A tryptophan on a loop, with a tyrosine beside it and several basic side chains nearby, marks the binding site on this target, a bacterial 2,3-bisphosphoglycerate-dependent phosphoglycerate mutase. The design set against it is a 67-residue helical minibinder.

Target sequence: MTAAGAARRLLVMRHAKSDWYSGPGSDFDRPLAKRGERDAPRMGRWLREQGLIPDRVVSSPAVRARQTCCLVCESLAIKKGQIHWEPEIYAAEVTALLNVLARCPEKTQRVLLIGHNPGLEDLVAYLAADTGGLAGRGKLMPTGAVVGIRLPDSWAGLRPGCGHIESHRVPKELSAD

Starting binder sequence: SIADRMEEVIRQARADGKISEEQFNTAMRLLDDVRRAAEGGLSQAAYMRAYDRLKPAMPPDSFDDVL

Folding the sequences together gives this model.
Amino acid sequence: MTAAGAARRLLVMRHAKSDWYSGPGSDFDRPLAKRGERDAPRMGRWLREQGLIPDRVVSSPAVRARQTCCLVCESLAIKKGQIHWEPEIYAAEVTALLNVLARCPEKTQRVLLIGHNPGLEDLVAYLAADTGGLAGRGKLMPTGAVVGIRLPDSWAGLRPGCGHIESHRVPKELSAD
Amino acid sequence: SIADRMEEVIRQARADGKISEEQFNTAMRLLDDVRRAAEGGLSQAAYMRAYDRLKPAMPPDSFDDVL
Repeated sequence: MTAAGAARRLLVMRHAKSDWYSGPGSDFDRPLAKRGERDAPRMGRWLREQGLIPDRVVSSPAVRARQTCCLVCESLAIKKGQIHWEPEIYAAEVTALLNVLARCPEKTQRVLLIGHNPGLEDLVAYLAADTGGLAGRGKLMPTGAVVGIRLPDSWAGLRPGCGHIESHRVPKELSAD
Repeated sequence: SIADRMEEVIRQARADGKISEEQFNTAMRLLDDVRRAAEGGLSQAAYMRAYDRLKPAMPPDSFDDVL
């Protein structure tokens, strides 16, 4: 077998806390709140400390996701020019998200996917053979949450229940620096 | 679906007394537009325009857990 024992890994991340009050008028342009600006780099540092370094970053271009992605990537020492902005992720359902993942080069070992609910929660539920108790929490993916999923050997052939949740972390679980 | 999650939010807000009956009826009518955009095969842009009309019918952070 070739890369990573044929296993692939997906980090599913919901954008950090957004600002509902000083908004620009459209949902696309709604930015992070101050809390989200603090949480995003903390989640990125946690990813770095755990050795969860993606070799491909794919994000919604909506402002709150873009800001989250850039702050996380700063903490991961990933250059902004390496980010793949995918408009299809914005307000996406599972099928669109699977199509985005299917376009990842097959040699890619770890994808960081940054997007929005409910599509991201639905994607986790679709891919995971086990939810690790996520469904019993009331919120499957609060803002800033990261779910790590181990997947089989191909991005193009993801099927229901094909993966296993390896990690789950939310900003409130992290110590302040 | 996104529209199903939005309906849950609107109904809970009414049950919790956070919106008036008039606000509820307006939001539910606008949600019908969101559903038609999603089901009718309209572009994602049309879908999000329907949402942008619904958003101000609700308290500002009503959809924080959805969007």

All structures and effects described here come from computation, and none has been measured in the laboratory.

At the start, that tryptophan, the target's Trp20, meets the binder's Lys55, Asp61 and Asp64. The binder's third helix lies along target residues Asp27, Tyr90 and Ala91, while its first helix reaches Pro118 and Glu121. Each trial makes one substitution in the parent, meaning the best design so far, and is judged against it.

## Trial 1: L67T

Replacing the binder's last residue, Leu67, with threonine is expected to hurt badly. In the parent, its backbone hydrogen-bonds to the target's His15 and Arg64, whereas the variant cannot be placed reliably on the target. Threonine offers the same backbone groups, so the larger, nonpolar leucine may serve to hold the chain end in position. Leu67 stays.

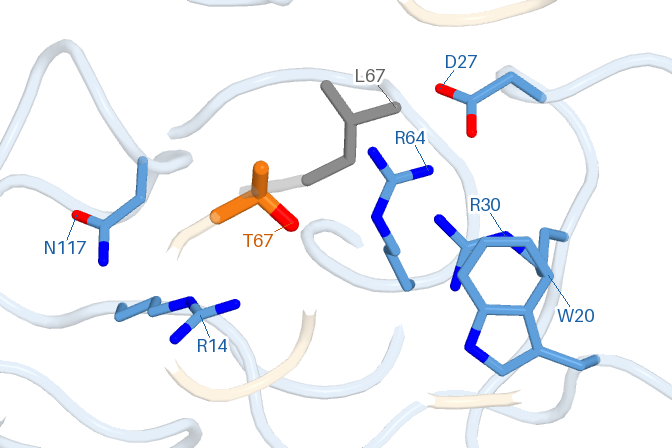
L67T, with the old side chain in gray, the new one in orange, and target residues including Arg14, Trp20 and Arg64 in blue. The close-ups each come from a single predicted structure, whose polar contacts are dashed; the description keeps to bonds found in a majority of the models.

## Trial 2: A45S

A45S, in the third helix, should make no real difference. Neither alanine nor serine keeps up a contact with the target, so the added hydroxyl has no evident partner there. The parent is unchanged.

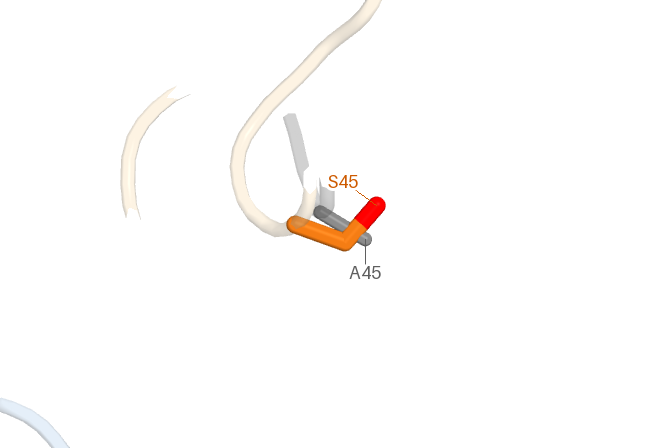
A45S, with no target residue near enough to be shown.

## Trial 3: K55I

Further along the third helix, K55I is expected to help greatly. Lys55 rests against the target's Trp20 but brings its positive charge close to Arg30. Isoleucine is uncharged and lies against the target's Asp27 instead. Relief of charge repulsion is a likely contributor, together with the fit of a compact, branched side chain.

Neighboring binder residues adjust too. Met48 and Tyr51 leave Asp27 and gain contacts with the target's Phe28 and Tyr90, respectively, and Gln44 gains a hydrogen bond to the target backbone at Pro87. This variant becomes the parent.

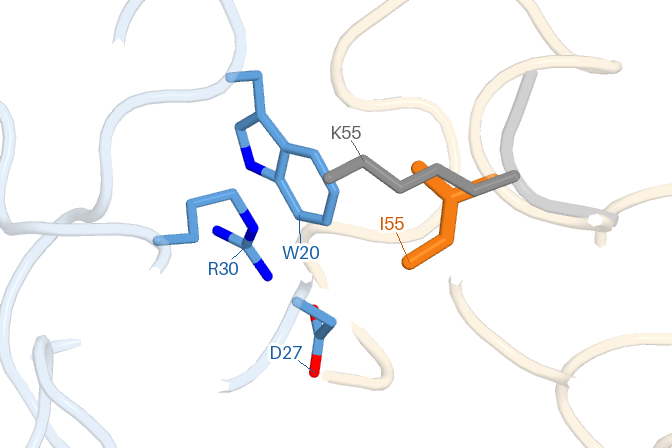
K55I beside the target's Trp20, Asp27 and Arg30.

## Trial 4: D61E

Little change is predicted from D61E, in the loop before the fourth helix. Both acids touch the target's Trp20 and hydrogen-bond to Tyr21. Glutamate also leans on Tyr21 and forms a salt bridge with the target's Lys17, but the cost of ordering a longer side chain may cancel those gains. Asp61 is retained.

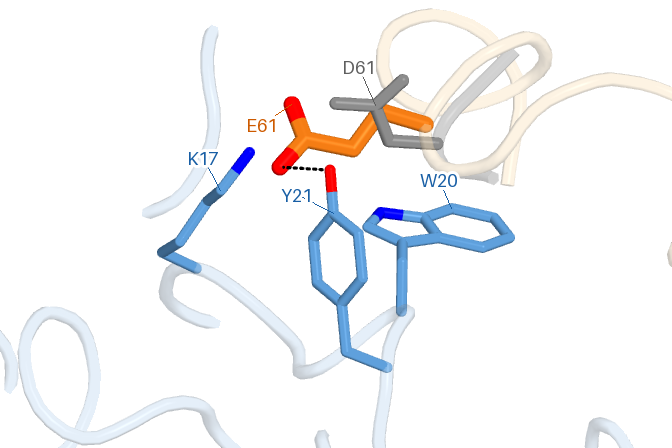
D61E with the target's Lys17, Trp20 and Tyr21.

## Trial 5: Y47F

Removing a hydroxyl from the third helix through Y47F is expected to help. Tyr47 only grazes the target's Ala91, while phenylalanine settles against it, plausibly because a wholly nonpolar ring better suits alanine's methyl group.

Elsewhere, the binder's Tyr51 trades the target's Ala91 for Asp27, and Gln44 loses its bond to Pro87. The backbone of the binder's Asp65 gains a hydrogen bond to the target's Asn117. Y47F is carried forward.

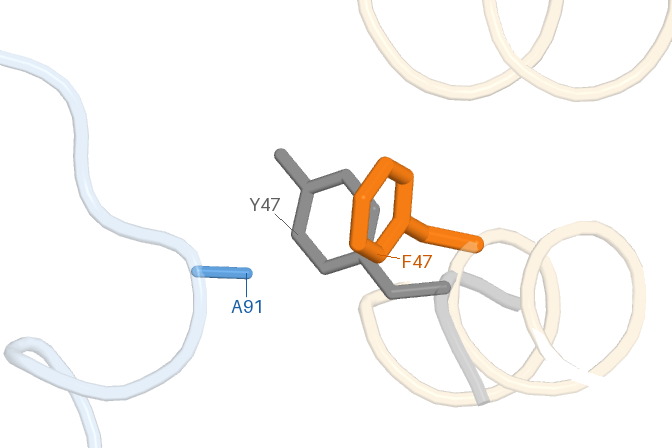
Y47F next to the target's Ala91.

## Trial 6: E8N

E8N, in the first helix, comes out about level with the parent. Neither residue engages the target consistently, and losing the bond from the binder's Asp65 to the target's Asn117 has no apparent cost. Glu8 remains.

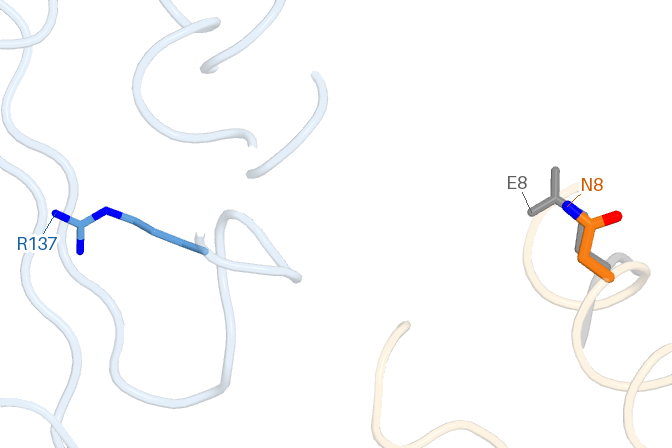
E8N and the target's Arg137.

## Trial 7: F63Y

Adding a hydroxyl in the fourth helix with F63Y is expected to hurt severely. Phe63 just brushes the target's Trp20. Tyrosine presses against both Trp20 and Arg30, and the backbone of the binder's Leu67 gains hydrogen bonds to the target's Arg30 and Arg64.

However, the binder's Pro60 loses touch with the target's Tyr21, and Asp61 gives up both Trp20 and its hydrogen bond to Tyr21. The larger side chain seems to make room for itself at the expense of this binder loop. The parent keeps Phe63.

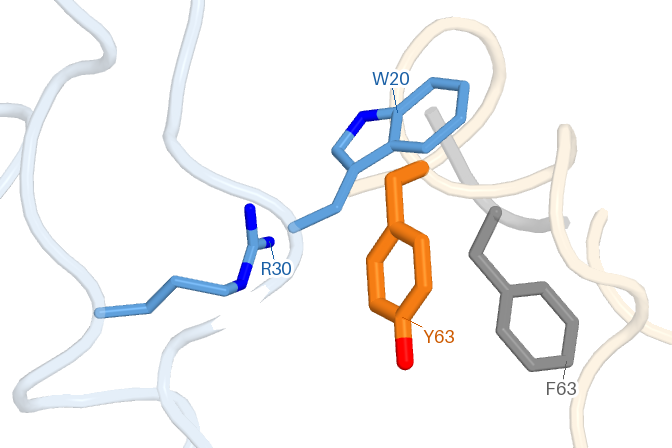
F63Y alongside the target's Trp20 and Arg30.

## Trial 8: S1N

At the binder's amino terminus, S1N is predicted to be neutral. Serine and asparagine alike only skim the target's Glu93 and Pro118, which suggests a peripheral position. The binder's Asp65 again loses its bond to Asn117, and the substitution is not kept.

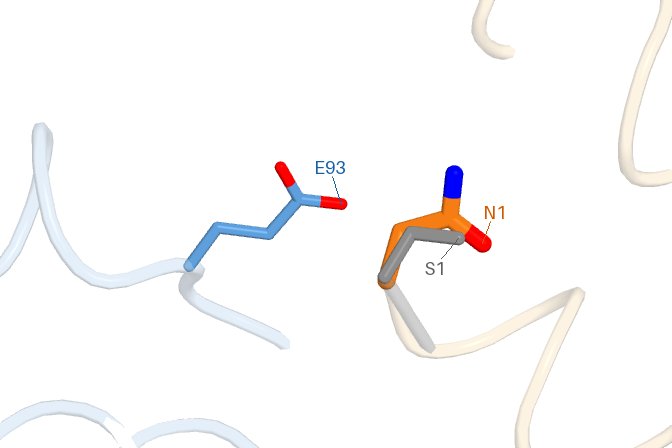
S1N near the target's Glu93.

## Trial 9: D52T

D52T, in the third helix, is expected to hurt a great deal. Asp52 sits against the target's Ser26 and hydrogen-bonds to the backbone of Asp27. Threonine does neither, making only a glancing contact with the target's Tyr90.

The binder's Met48 also leaves Phe28, Tyr51 shifts from Asp27 to Ala91, and Asp65 loses its bond to Asn117. The carboxylate probably anchors the helix to this target loop in a way that threonine's hydroxyl cannot. Asp52 stays.

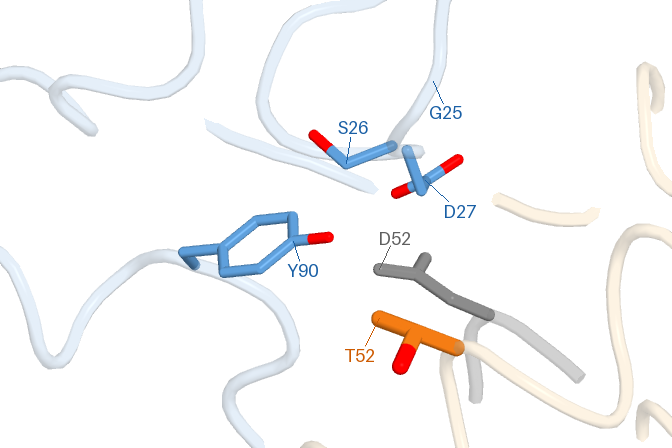
D52T among the target's Gly25, Ser26, Asp27 and Tyr90.

## Trial 10: D61I

A nonpolar replacement in the binder loop, D61I, is expected to hurt sharply. Asp61 contacts the target's Trp20 and Tyr21, but the variant yields no trustworthy bound arrangement to compare. Since glutamate is tolerated here, the likely requirement is a polar group that can hydrogen-bond to Tyr21, which isoleucine's side chain lacks. The parent stands.

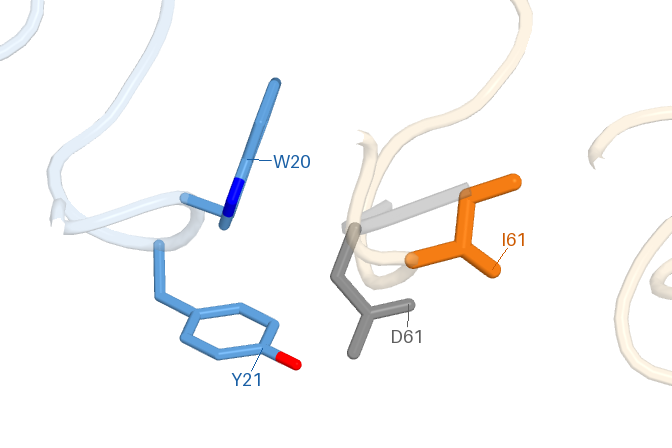
D61I with the target's Trp20 and Tyr21.

## Trial 11: I55H

Histidine in the third helix, I55H, is expected to hurt. Isoleucine's firm contact with the target's Asp27 gives way to faint ones with Trp20, Gly25 and Asp27. The binder's Gln44 gains hydrogen bonds to the target backbone at Pro87 and Tyr90, and Phe47 reaches Tyr90, but Leu67 parts from Trp20 and Asp65 from Asn117.

With both lysine and histidine faring worse, this position appears to prefer an aliphatic side chain. Ile55 is kept.

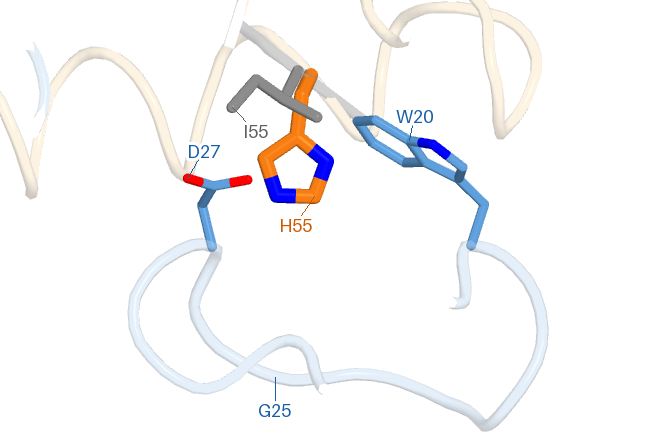
I55H beside the target's Trp20, Gly25 and Asp27.

## Trial 12: Y51L

Y51L puts a smaller residue in the third helix and is expected to help. Tyr51 lies against the target's Asp27 and Tyr90, whereas leucine keeps only Asp27. The binder's Ile2 also loses the target's Ala91, and Asp65 its bond to Asn117. These changes are all losses, so the contacts do not explain the improvement. The variant is the new parent.

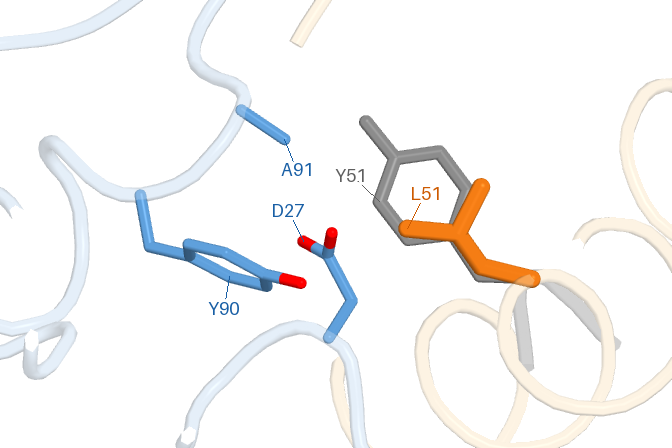
Y51L with the target's Asp27, Tyr90 and Ala91.

## Trial 13: Q44R

No appreciable effect is expected from Q44R, early in the third helix. Glutamine hydrogen-bonds to the target backbone at Pro87 and arginine does so at Tyr90, while the binder's Leu51 slips off Asp27. One backbone partner seems about as good as the other, and Gln44 remains.

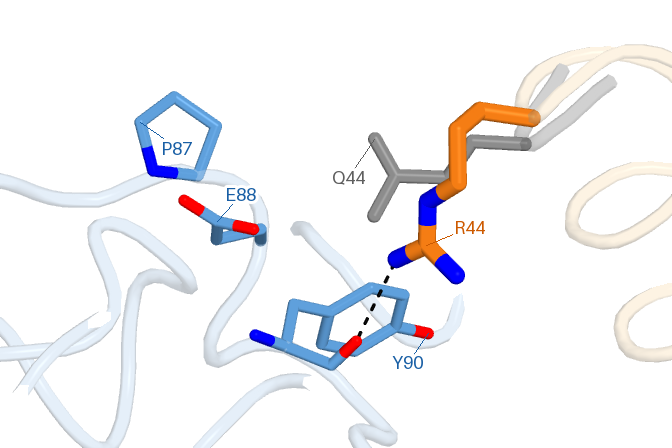
Q44R near the target's Pro87, Glu88 and Tyr90.

## Trial 14: I2S

I2S, at the start of the first helix, leaves predicted binding much as it is. Serine touches the target's Pro118 just as isoleucine does, so nonpolar bulk appears unnecessary here. The parent retains Ile2.

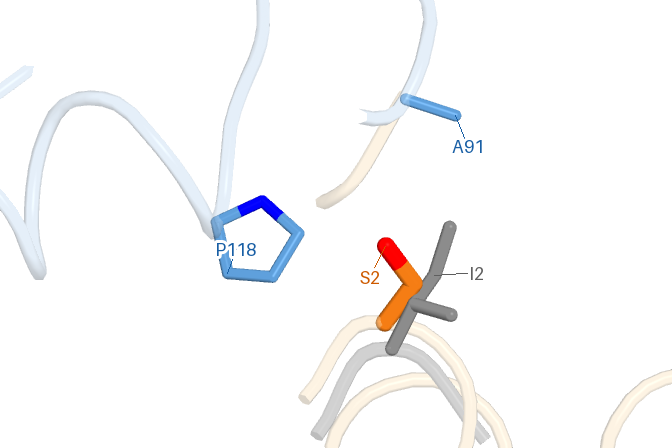
I2S next to the target's Ala91 and Pro118.

## Trial 15: L67F

Enlarging the terminal residue with L67F is expected to hurt. Its backbone hydrogen bonds to the target's Arg14 and His15 persist, and the ring adds a contact with Asp27, so the contacts alone do not account for the decline. Taken with L67T, the result suggests that leucine's size and shape suit this spot. Leu67 stays.

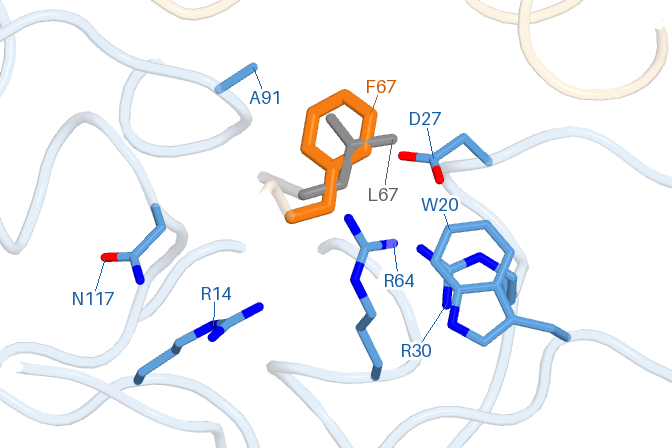
L67F amid target residues including Arg14, Trp20, Asp27 and Arg30.

## The resulting design

The best design overall carries Y47F, Y51L and K55I. It is predicted to bind far better than the start, and its interface is modelled with confidence.

Final binder sequence: SIADRMEEVIRQARADGKISEEQFNTAMRLLDDVRRAAEGGLSQAAFMRALDRLIPAMPPDSFDDVL

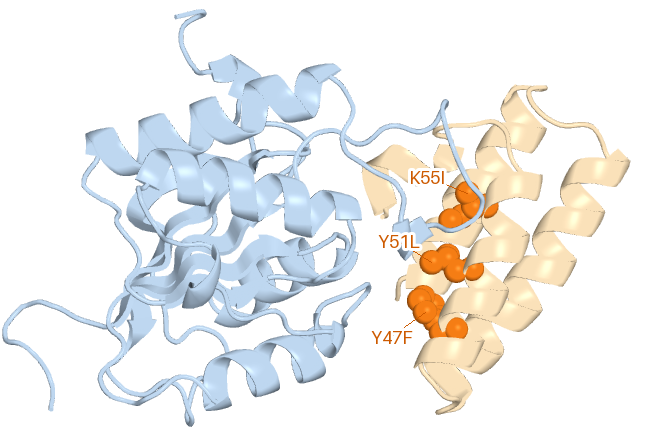
The final complex, with the target in pale blue, the binder in pale orange and the side chains changed by Y47F, Y51L and K55I as orange spheres.

## What the predictions favor

Along the binder's third helix, the predictions favor a nonpolar face: Phe47 against the target's Ala91, Met48 against Phe28 and Tyr90, and Leu51 and Ile55 against Asp27. Within that face, they favor aspartate at position 52 to hydrogen-bond to the target backbone.

Around the target's Trp20, the favored binder is acidic. Position 61 takes aspartate or glutamate to bond with Tyr21, and leucine is preferred at 67, where the backbone meets the target's Arg14 and His15. The binder's Asp64, Asp65 and Arg5 form salt bridges with the target's Lys17, Lys139 and Glu121, respectively, though no trial tests them.

Binder positions 1, 2, 8, 44 and 45 tolerate the substitutions tried. The predictions argue against lysine or histidine at 55, threonine at 52, isoleucine at 61, threonine or phenylalanine at 67, and tyrosine at 47, 51 and especially 63.